The target, a DUF2188 domain-containing protein from Rhodocyclaceae: MMERDFSVVAIKVNCSGSWANLVTVPAARYDEVKAACTVLAGAHRGPIRFKAIDAAGGVIEEYSPMPPSGICEWHEPRHRR

The starting minibinder, 91 residues long: ESRREEIRRFASAIEALVDALESGEADAFLESFLEKLADSDENGSERAERFRQFFEQAVRTARRKIKEGKMSRDEIKEELIKVFITWILEN

Predicted complex (target, then binder):
């Protein structure tokens, strides 16, 4: 199936209060993009969040504060699926 | 030395570039940054040229929209972050 070989992940960023398109990459490059965003977030002044969206429109992971620490990290969304 | 350290260094430059855009000194900042990058090691001139290729258009567009009152600081950051991530993925 061609979709498996060309699966993409869309990344969105939010530091303005609204989500903006950042990049769309092949699924094989997803870990690379996550690492770059994480390092960038460490240098960023102020709030910043990311989310990763699969080809079907589902949120794979998001970079946002995690309880109890409140420290930002990549994690799965809180959904029962 | 490492890719992570390189990414961190350039990410910090984005914050400074945003400050320079707000103060009207973006051209001077970019020139100074690129001169320092070009002098940094044996590959510095090539990296400075690639950085210029990715950011020159974004800086020009952001400066225009700031003058027109159409772009906030956070929106400028989002645009520069987009250009930066694209640069990372292609370099």

The site combined a target helix bearing A36, V39 and L40, neighboring strand residues such as V13 and L22, and loops containing C15, S16 and H44. Helix 1 of the binder lay against the target helix and reached the H44 loop, while binder helix 4 ran from target C15 past L22 to R29. All structures and binding outcomes here were predicted computationally, and none was measured in an experiment.

The first design, R4Y with K82D, written here as R4->Y and K82->D, was strongly disfavored by the calculation. Tyrosine in helix 1 kept arginine's contact with target V39, and aspartate in helix 4 remained against target L22, although binder E15 no longer rested against target H44. A short carboxylate may have suited leucine less well than the long aliphatic stem of lysine, but the two mutations could not be judged separately.

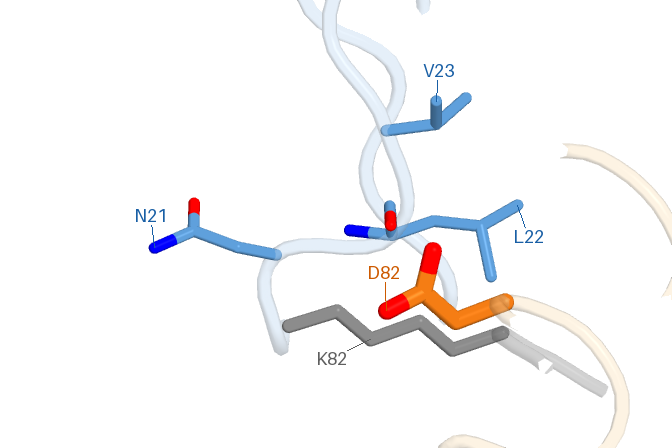
K82->D near target N21, L22 and V23, with the old side chain in gray, the new one in orange and target residues in blue. These views use one predicted model apiece and draw its polar contacts as dashes; a bond that most other predictions lack is treated as absent in the text.

The combination of R4->I and I14->L was favored, and it became the parent sequence. Isoleucine replaced a charged side chain against target V39, plausibly a better match for a nonpolar surface. Farther along helix 1, L14 grazed target H44, where I14 had made no steady contact. Binder I7 gained target L40, and binder R8 and A11 reached target A43. This broader packing may have outweighed the loss of hydrogen bonds from binder E15 to target H44 and the R45 backbone.

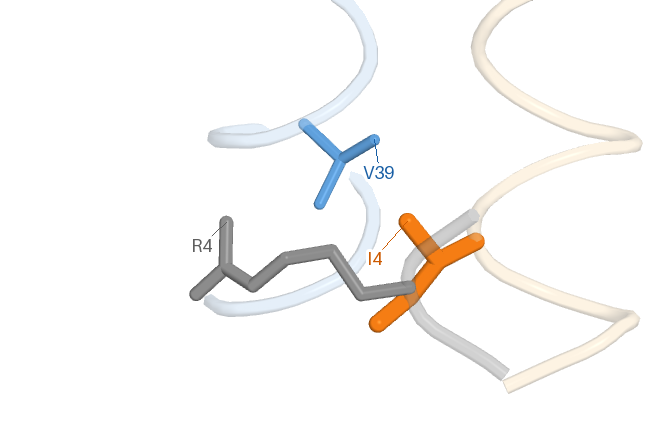
R4->I beside target V39.

The calculation favored E15->D with N91->S, and both mutations joined I4 and L14 in the parent sequence. Neither altered its own contacts: position 15 still only brushed target H44, and the terminal residue 91 had no steady partner. Nearby, however, binder A11 and L14 settled against H44, and A11 formed a backbone hydrogen bond to it. The shorter acid may have let helix 1 fit more closely against this loop.

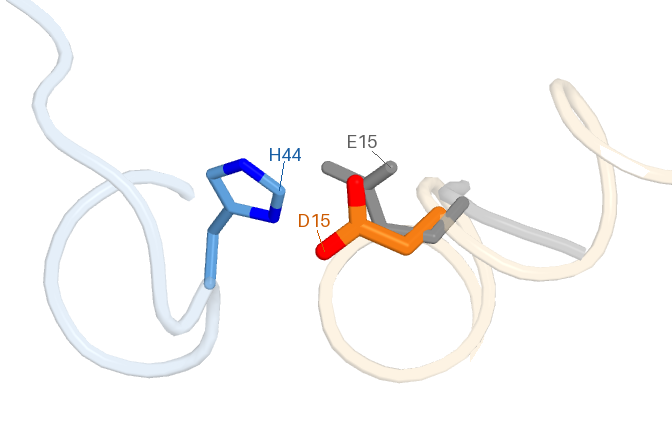
E15->D beside target H44.

V18->L together with K77->L was disfavored, leaving the parent sequence unchanged. In helix 4, K77 had both lain against target H44 and hydrogen-bonded to it. Leucine touched target C15, H44 and I48 but could not supply that bond, while L18 barely reached H44. Although binder D15 acquired its own hydrogen bond to H44, helix 1 lost contacts with target L40 and A43. The added nonpolar contact apparently did not repay these losses.

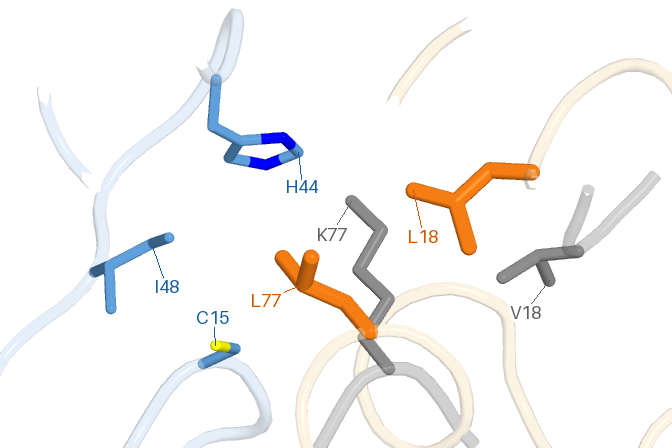
K77->L and V18->L with target C15, H44 and I48.

A11->S with K82->T was about neutral and was not carried forward. Serine kept alanine's contacts with target L40 and A43 and hydrogen-bonded to the backbone of target L40 and H44. Threonine stayed against target L22 and added a hydrogen bond to the target N21 backbone. Meanwhile, binder R8, F10 and L14 lost their packing against the target, so the polar gains may simply have balanced the losses.

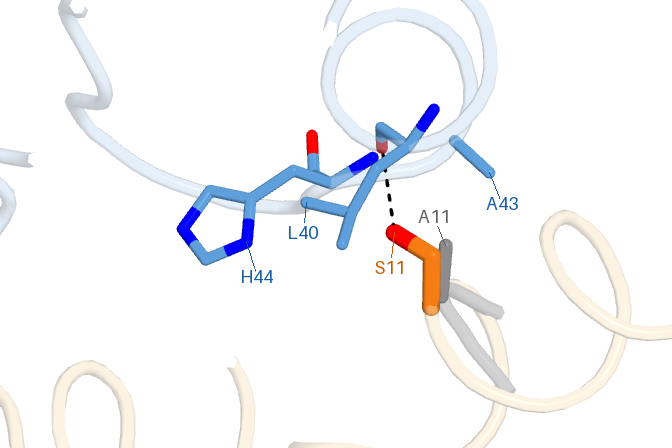
A11->S among target L40, A43 and H44.

The pair I7->L and I81->M was disfavored and set aside. Leucine met the same target residues as I7, namely A36, V39 and L40. In helix 4, the longer methionine extended beyond target L40 to H44 and I48. Binder R8 and A11 lost target A43, however, and binder F10 lost target L40, suggesting that extra reach from one helix came at the expense of the other.

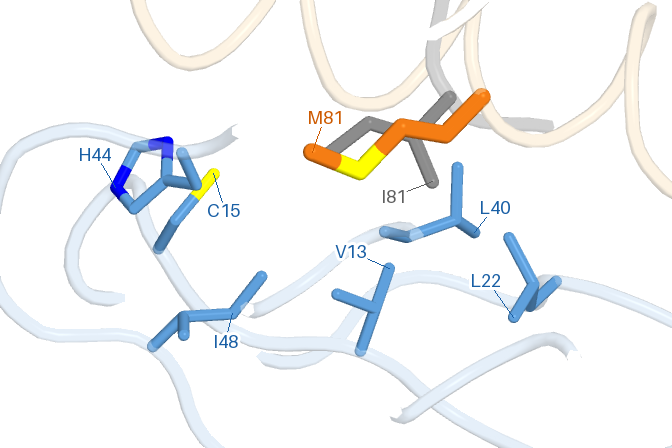
I81->M with surrounding target residues, including L40, H44 and I48.

When I81->M was combined with F84->M, the design was strongly disfavored. M81 touched target L40 and I48, whereas position 84 had no steady target contact before or after. Helix 1 again lost contacts with target A43, along with the backbone hydrogen bond from binder A11 to target H44. Removing the aromatic ring might also have disturbed the binder's own core, an effect that interface contacts would not reveal.

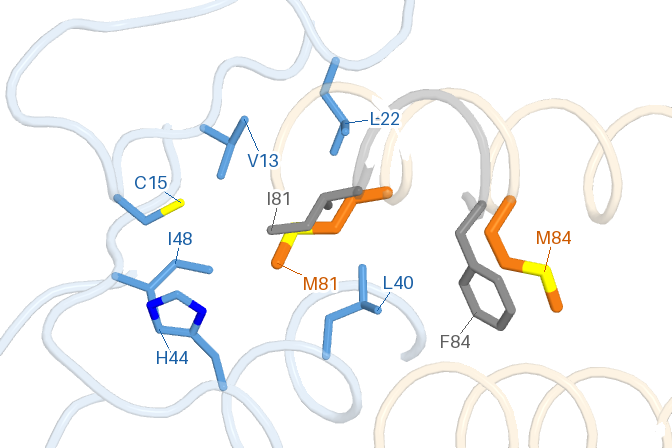
I81->M and F84->M near target L22, L40, H44 and I48.

The calculation strongly disfavored V18->L with I81->M. Position 18 remained without a steady target partner, while methionine left target L40 for C15, H44 and I48. Binder D15 and D19 engaged target R45, the latter through a salt bridge, but binder A11 lost its hold on H44. Methionine at 81 had now fared poorly with three different partners, which suggested a preference for the compact, branched isoleucine.

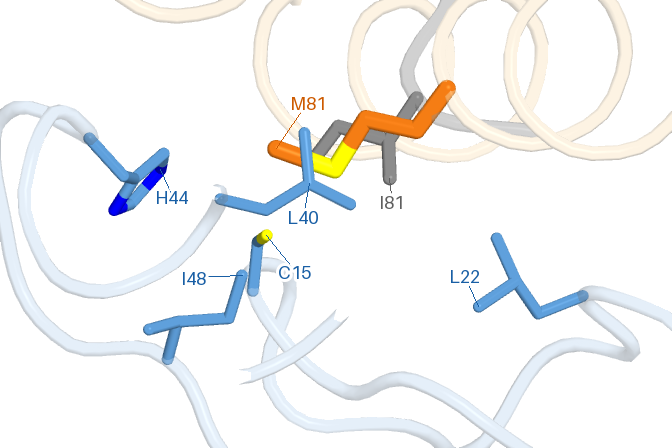
I81->M among target C15, L22, L40, H44 and I48.

A design carrying Q53->R and K77->L was strongly disfavored. Position 53, in helix 3, made no steady target contact with either side chain. L77 again exchanged lysine's hydrogen bond to target H44 for contacts with target C15 and I48, and helix 1 again lost packing at target L40 and A43. The repetition pointed to a useful role for lysine, although the contacts did not explain the larger penalty this time.

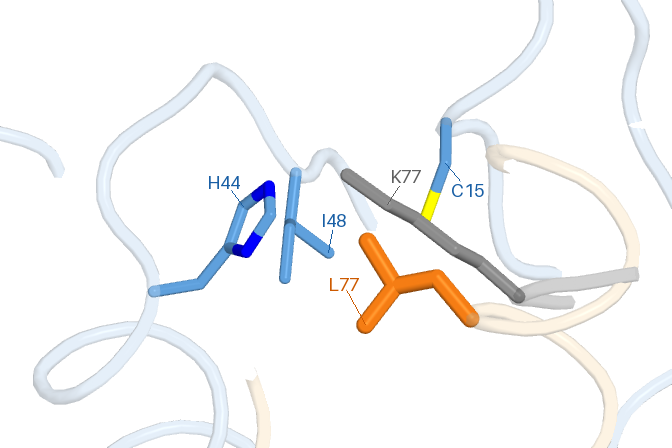
K77->L beside target C15, H44 and I48.

I7->L paired with E78->I was strongly disfavored. Leucine preserved the contacts of position 7, but much changed in helix 4. E78 had fitted against target V13, N14, C15 and A20, hydrogen-bonding to the backbone of C15 and S16 and to the S16 side chain. Isoleucine, with no polar side-chain atoms, retained only V13. Losing this network was the likeliest cause, though binder A11 also parted from target H44.

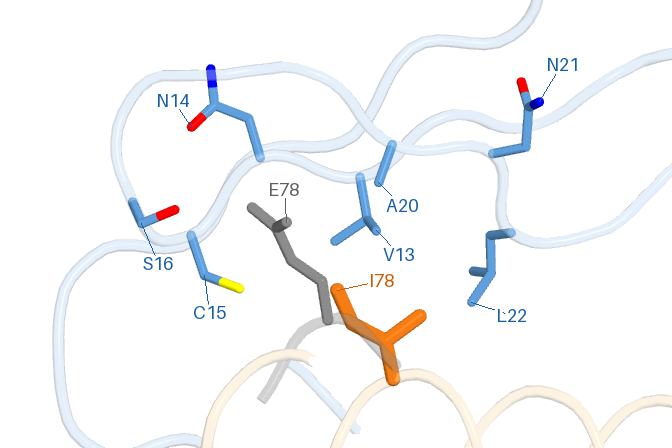
E78->I with target V13 through S16 and A20 through L22.

Combining E78->I with I88->V gave a strongly disfavored design. No reliable arrangement of the complex emerged, so new contacts could not be assigned. In the parent sequence, I88 of helix 4 had no steady target partner, whereas E78 gripped the target loop at C15 and S16. The missing carboxylate was therefore the more plausible explanation.

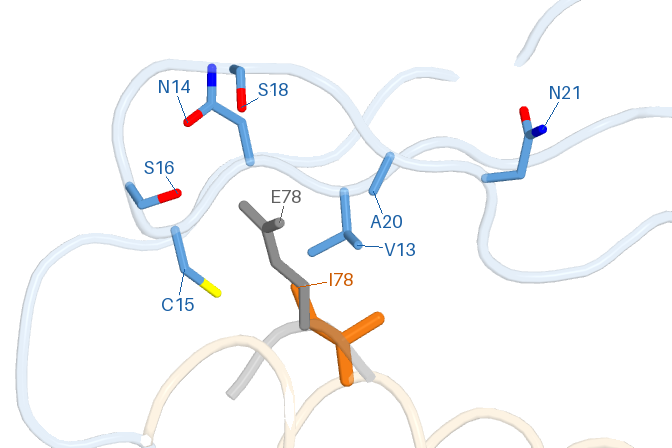
E78->I near target residues including V13, C15, S16 and A20.

The calculation was essentially indifferent to V18->L with I88->V, and the parent sequence was retained. Neither position contacted the target steadily before or after, and the only gain was a contact between binder K77 and target C15. Tolerance of this conservative pair strengthened the inference that the earlier penalties had come from their companion mutations at positions 77, 81 and 78.

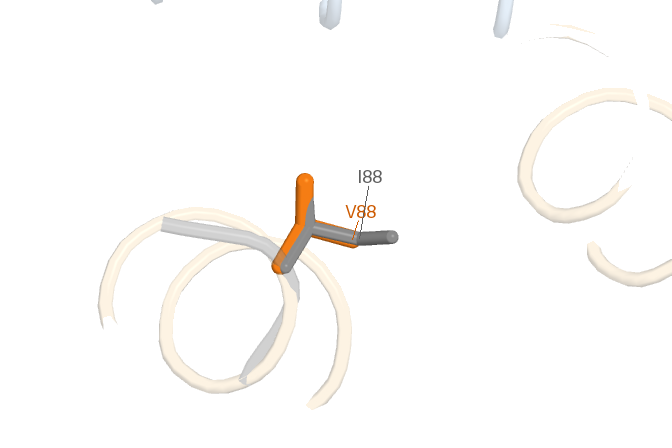
I88->V, with no target residue near enough to be drawn.

I7->Q with L89->P was strongly disfavored, and the binder could not be placed with confidence. Glutamine put a polar amide where I7 had covered target A36, V39 and L40. Near the end of helix 4, L89 had nestled among target V23, R29, E32 and V33 and made a backbone hydrogen bond to R29. Proline lacks both leucine's reach and the amide hydrogen that sustains a helix, so either mutation could have been damaging.

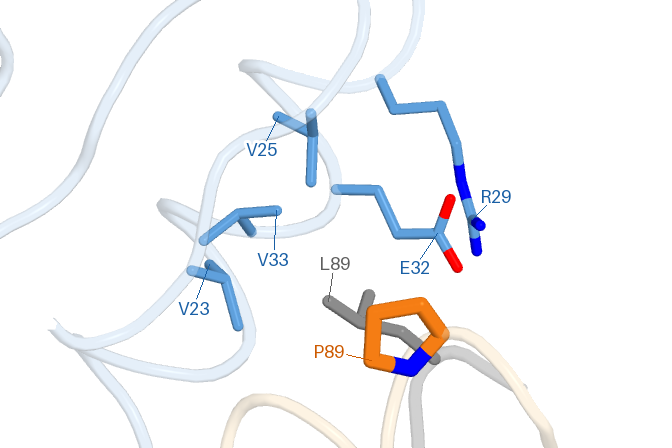
L89->P, laid onto the parent's pose, with target V23, V25, R29, E32 and V33.

The mutations L14->F and E75->M were together disfavored. Phenylalanine kept leucine's contact with target H44 and also reached target A43, while position 75 in helix 4 still only skimmed target S16. Helix 1 gained contacts with target A35 and V39, but binder F10 and A11 both lost target L40. The larger ring may have changed how that helix sat, though its effect was not isolated.

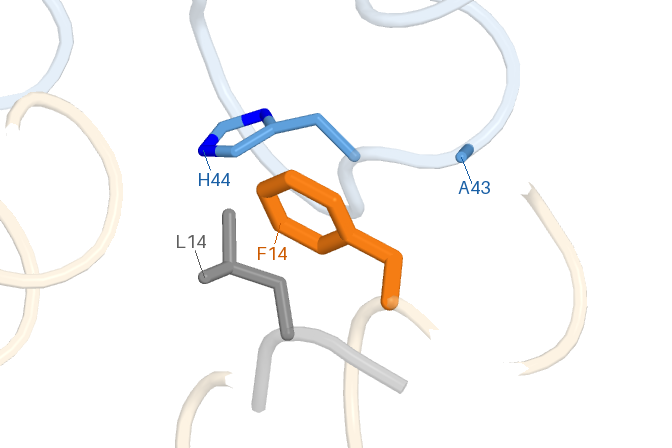
L14->F beside target A43 and H44.

The calculation strongly disfavored R8->M with I85->L. The binder shifted on the target, and methionine lacked the contact that R8 had made with target A43. In helix 4, I85 had bridged target L22 on the strand and A36 and L40 on the helix, whereas leucine kept only L40. Binder A11 and L14 also lost target H44. Since leucine and isoleucine are isomers, any contribution from position 85 probably reflected shape.

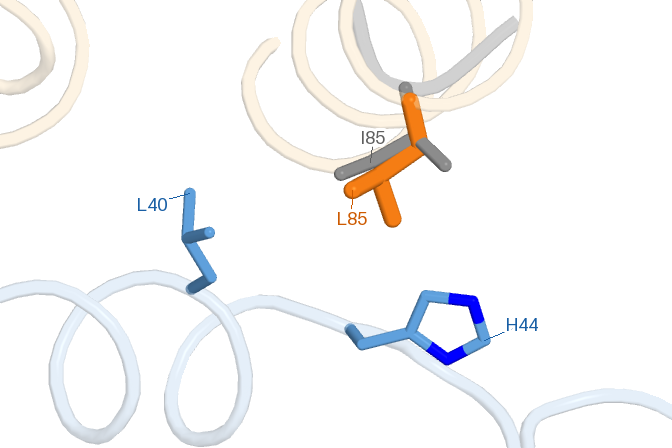
I85->L near target L40 and H44, with the parent binder laid onto the new pose.

With E78->R and K82->V, the design was strongly disfavored. Valine preserved the contact with target L22, but arginine touched only target A20 and made none of glutamate's hydrogen bonds. Binder A11 and L14 lost target H44 as well. A carboxylate can accept hydrogen bonds from backbone amides, which neither an arginine nor an isoleucine side chain can do, and this difference could account for all the results at position 78.

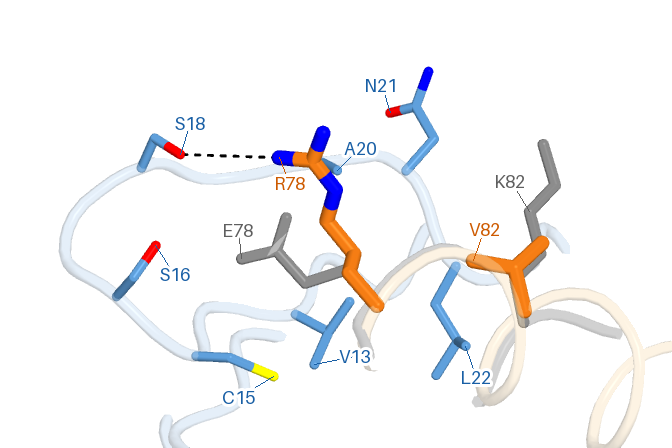
E78->R and K82->V near target C15, S16, A20 and L22.

R8->K alongside I81->T was strongly disfavored. Lysine contacted target V39 in place of A43, and threonine still touched target L40, but binder A11 and L14 came away from target H44. Threonine retained isoleucine's branching while offering less nonpolar surface and a hydroxyl, probably a poorer match for L40. The change at position 8 may also have contributed.

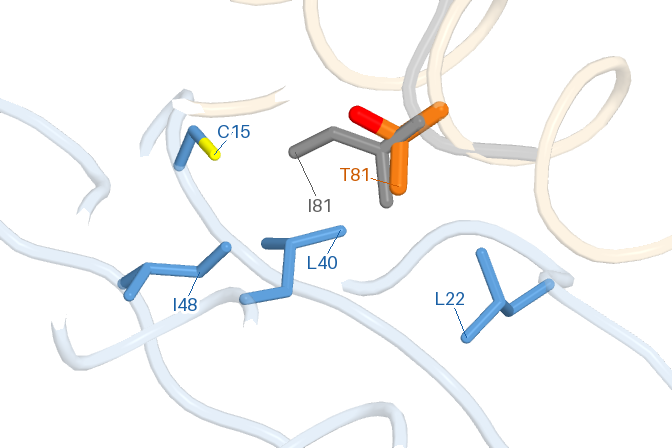
I81->T among target C15, L22, L40 and I48.

Two mutations in helix 1, F10->E and S12->W, were strongly disfavored as a pair. F10 had leaned on target L40 and S12 had grazed target A43, but neither replacement made a steady contact. Binder A11 also lost L40 and its backbone hydrogen bond to target H44, while helix 4 picked up new contacts. Either a charge in place of the nonpolar ring or the bulk of tryptophan could have unseated helix 1.

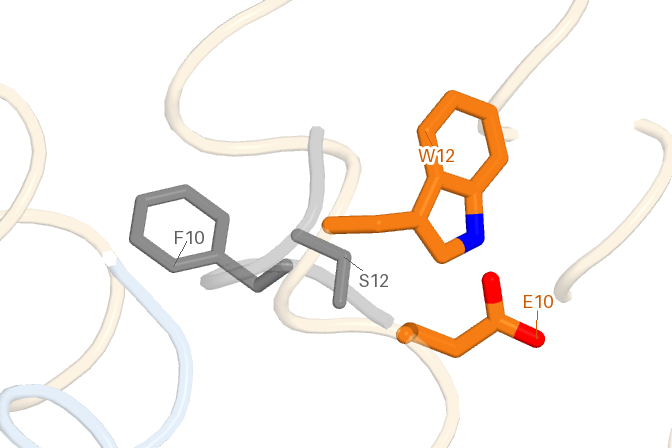
F10->E and S12->W, with the parent binder laid onto the new pose and no target residue near enough to be drawn.

A11->M with I85->Y was strongly disfavored, yielding no dependable model of the complex. A11 had sat against target L40, A43 and H44, and I85 against target L22, A36 and L40. Both mutations added bulk at closely surrounded positions, so crowding was a reasonable inference, although it could not be assigned to either one.

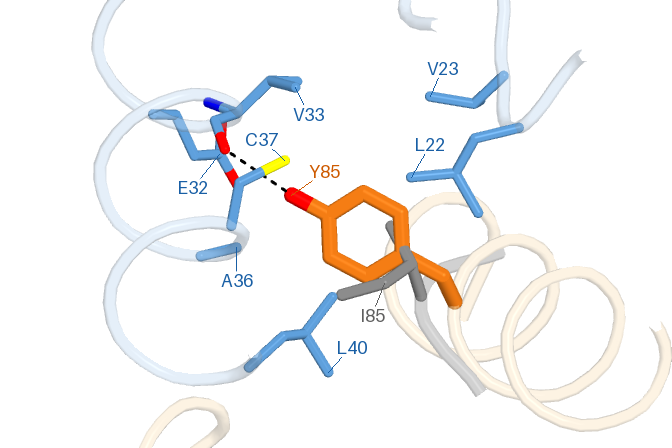
I85->Y with target residues including L22, V23, A36 and L40.

The best design overall carried R4->I, I14->L, E15->D and N91->S. It was favored over the starting minibinder, and its interface was predicted with confidence.

Its sequence: ESRIEEIRRFASALDALVDALESGEADAFLESFLEKLADSDENGSERAERFRQFFEQAVRTARRKIKEGKMSRDEIKEELIKVFITWILES

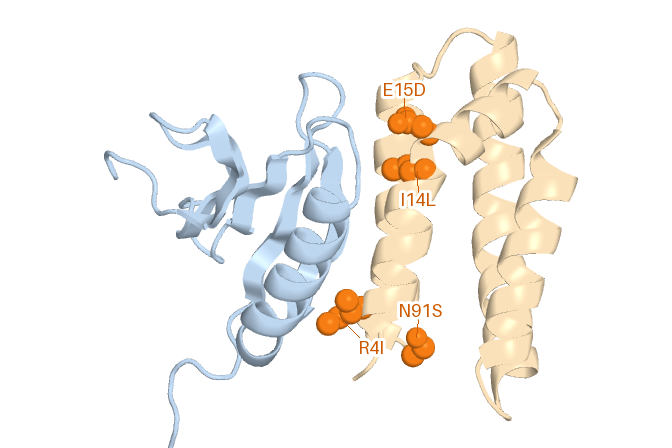
The whole final complex, with the target in pale blue, the binder in pale orange and side chains that differ from the start as orange spheres.

Because mutations came in pairs, the preferences of single positions remained inferences. The predictions favored two binder helices closing around target L40 with well-fitted nonpolar side chains. On helix 1, these were I4 against target V39, I7 across target A36, V39 and L40, and F10 against L40. A small residue at binder position 11, alanine or serine, suited the close approach to target A43 and H44, flanked in the best design by binder R8, L14 and D15. On helix 4, the predictions favored isoleucine at 81 and 85 and leucine at 89, spanning the surface from target L40 and L22 to V33.

At the loops, the predictions favored polar partners: glutamate at binder position 78 for target C15 and S16, and lysine at 77 for target H44. Binder position 82 accommodated lysine or threonine against target L22. For predicted binding, the changes to avoid were removing the carboxylate at 78, placing polar groups at 7, 10 or 81, enlarging 11 and 85, and introducing proline at 89. Side chains that reached more of the target, such as leucine at 77 or methionine at 81, brought no predicted advantage when helix 1 lost contacts in exchange.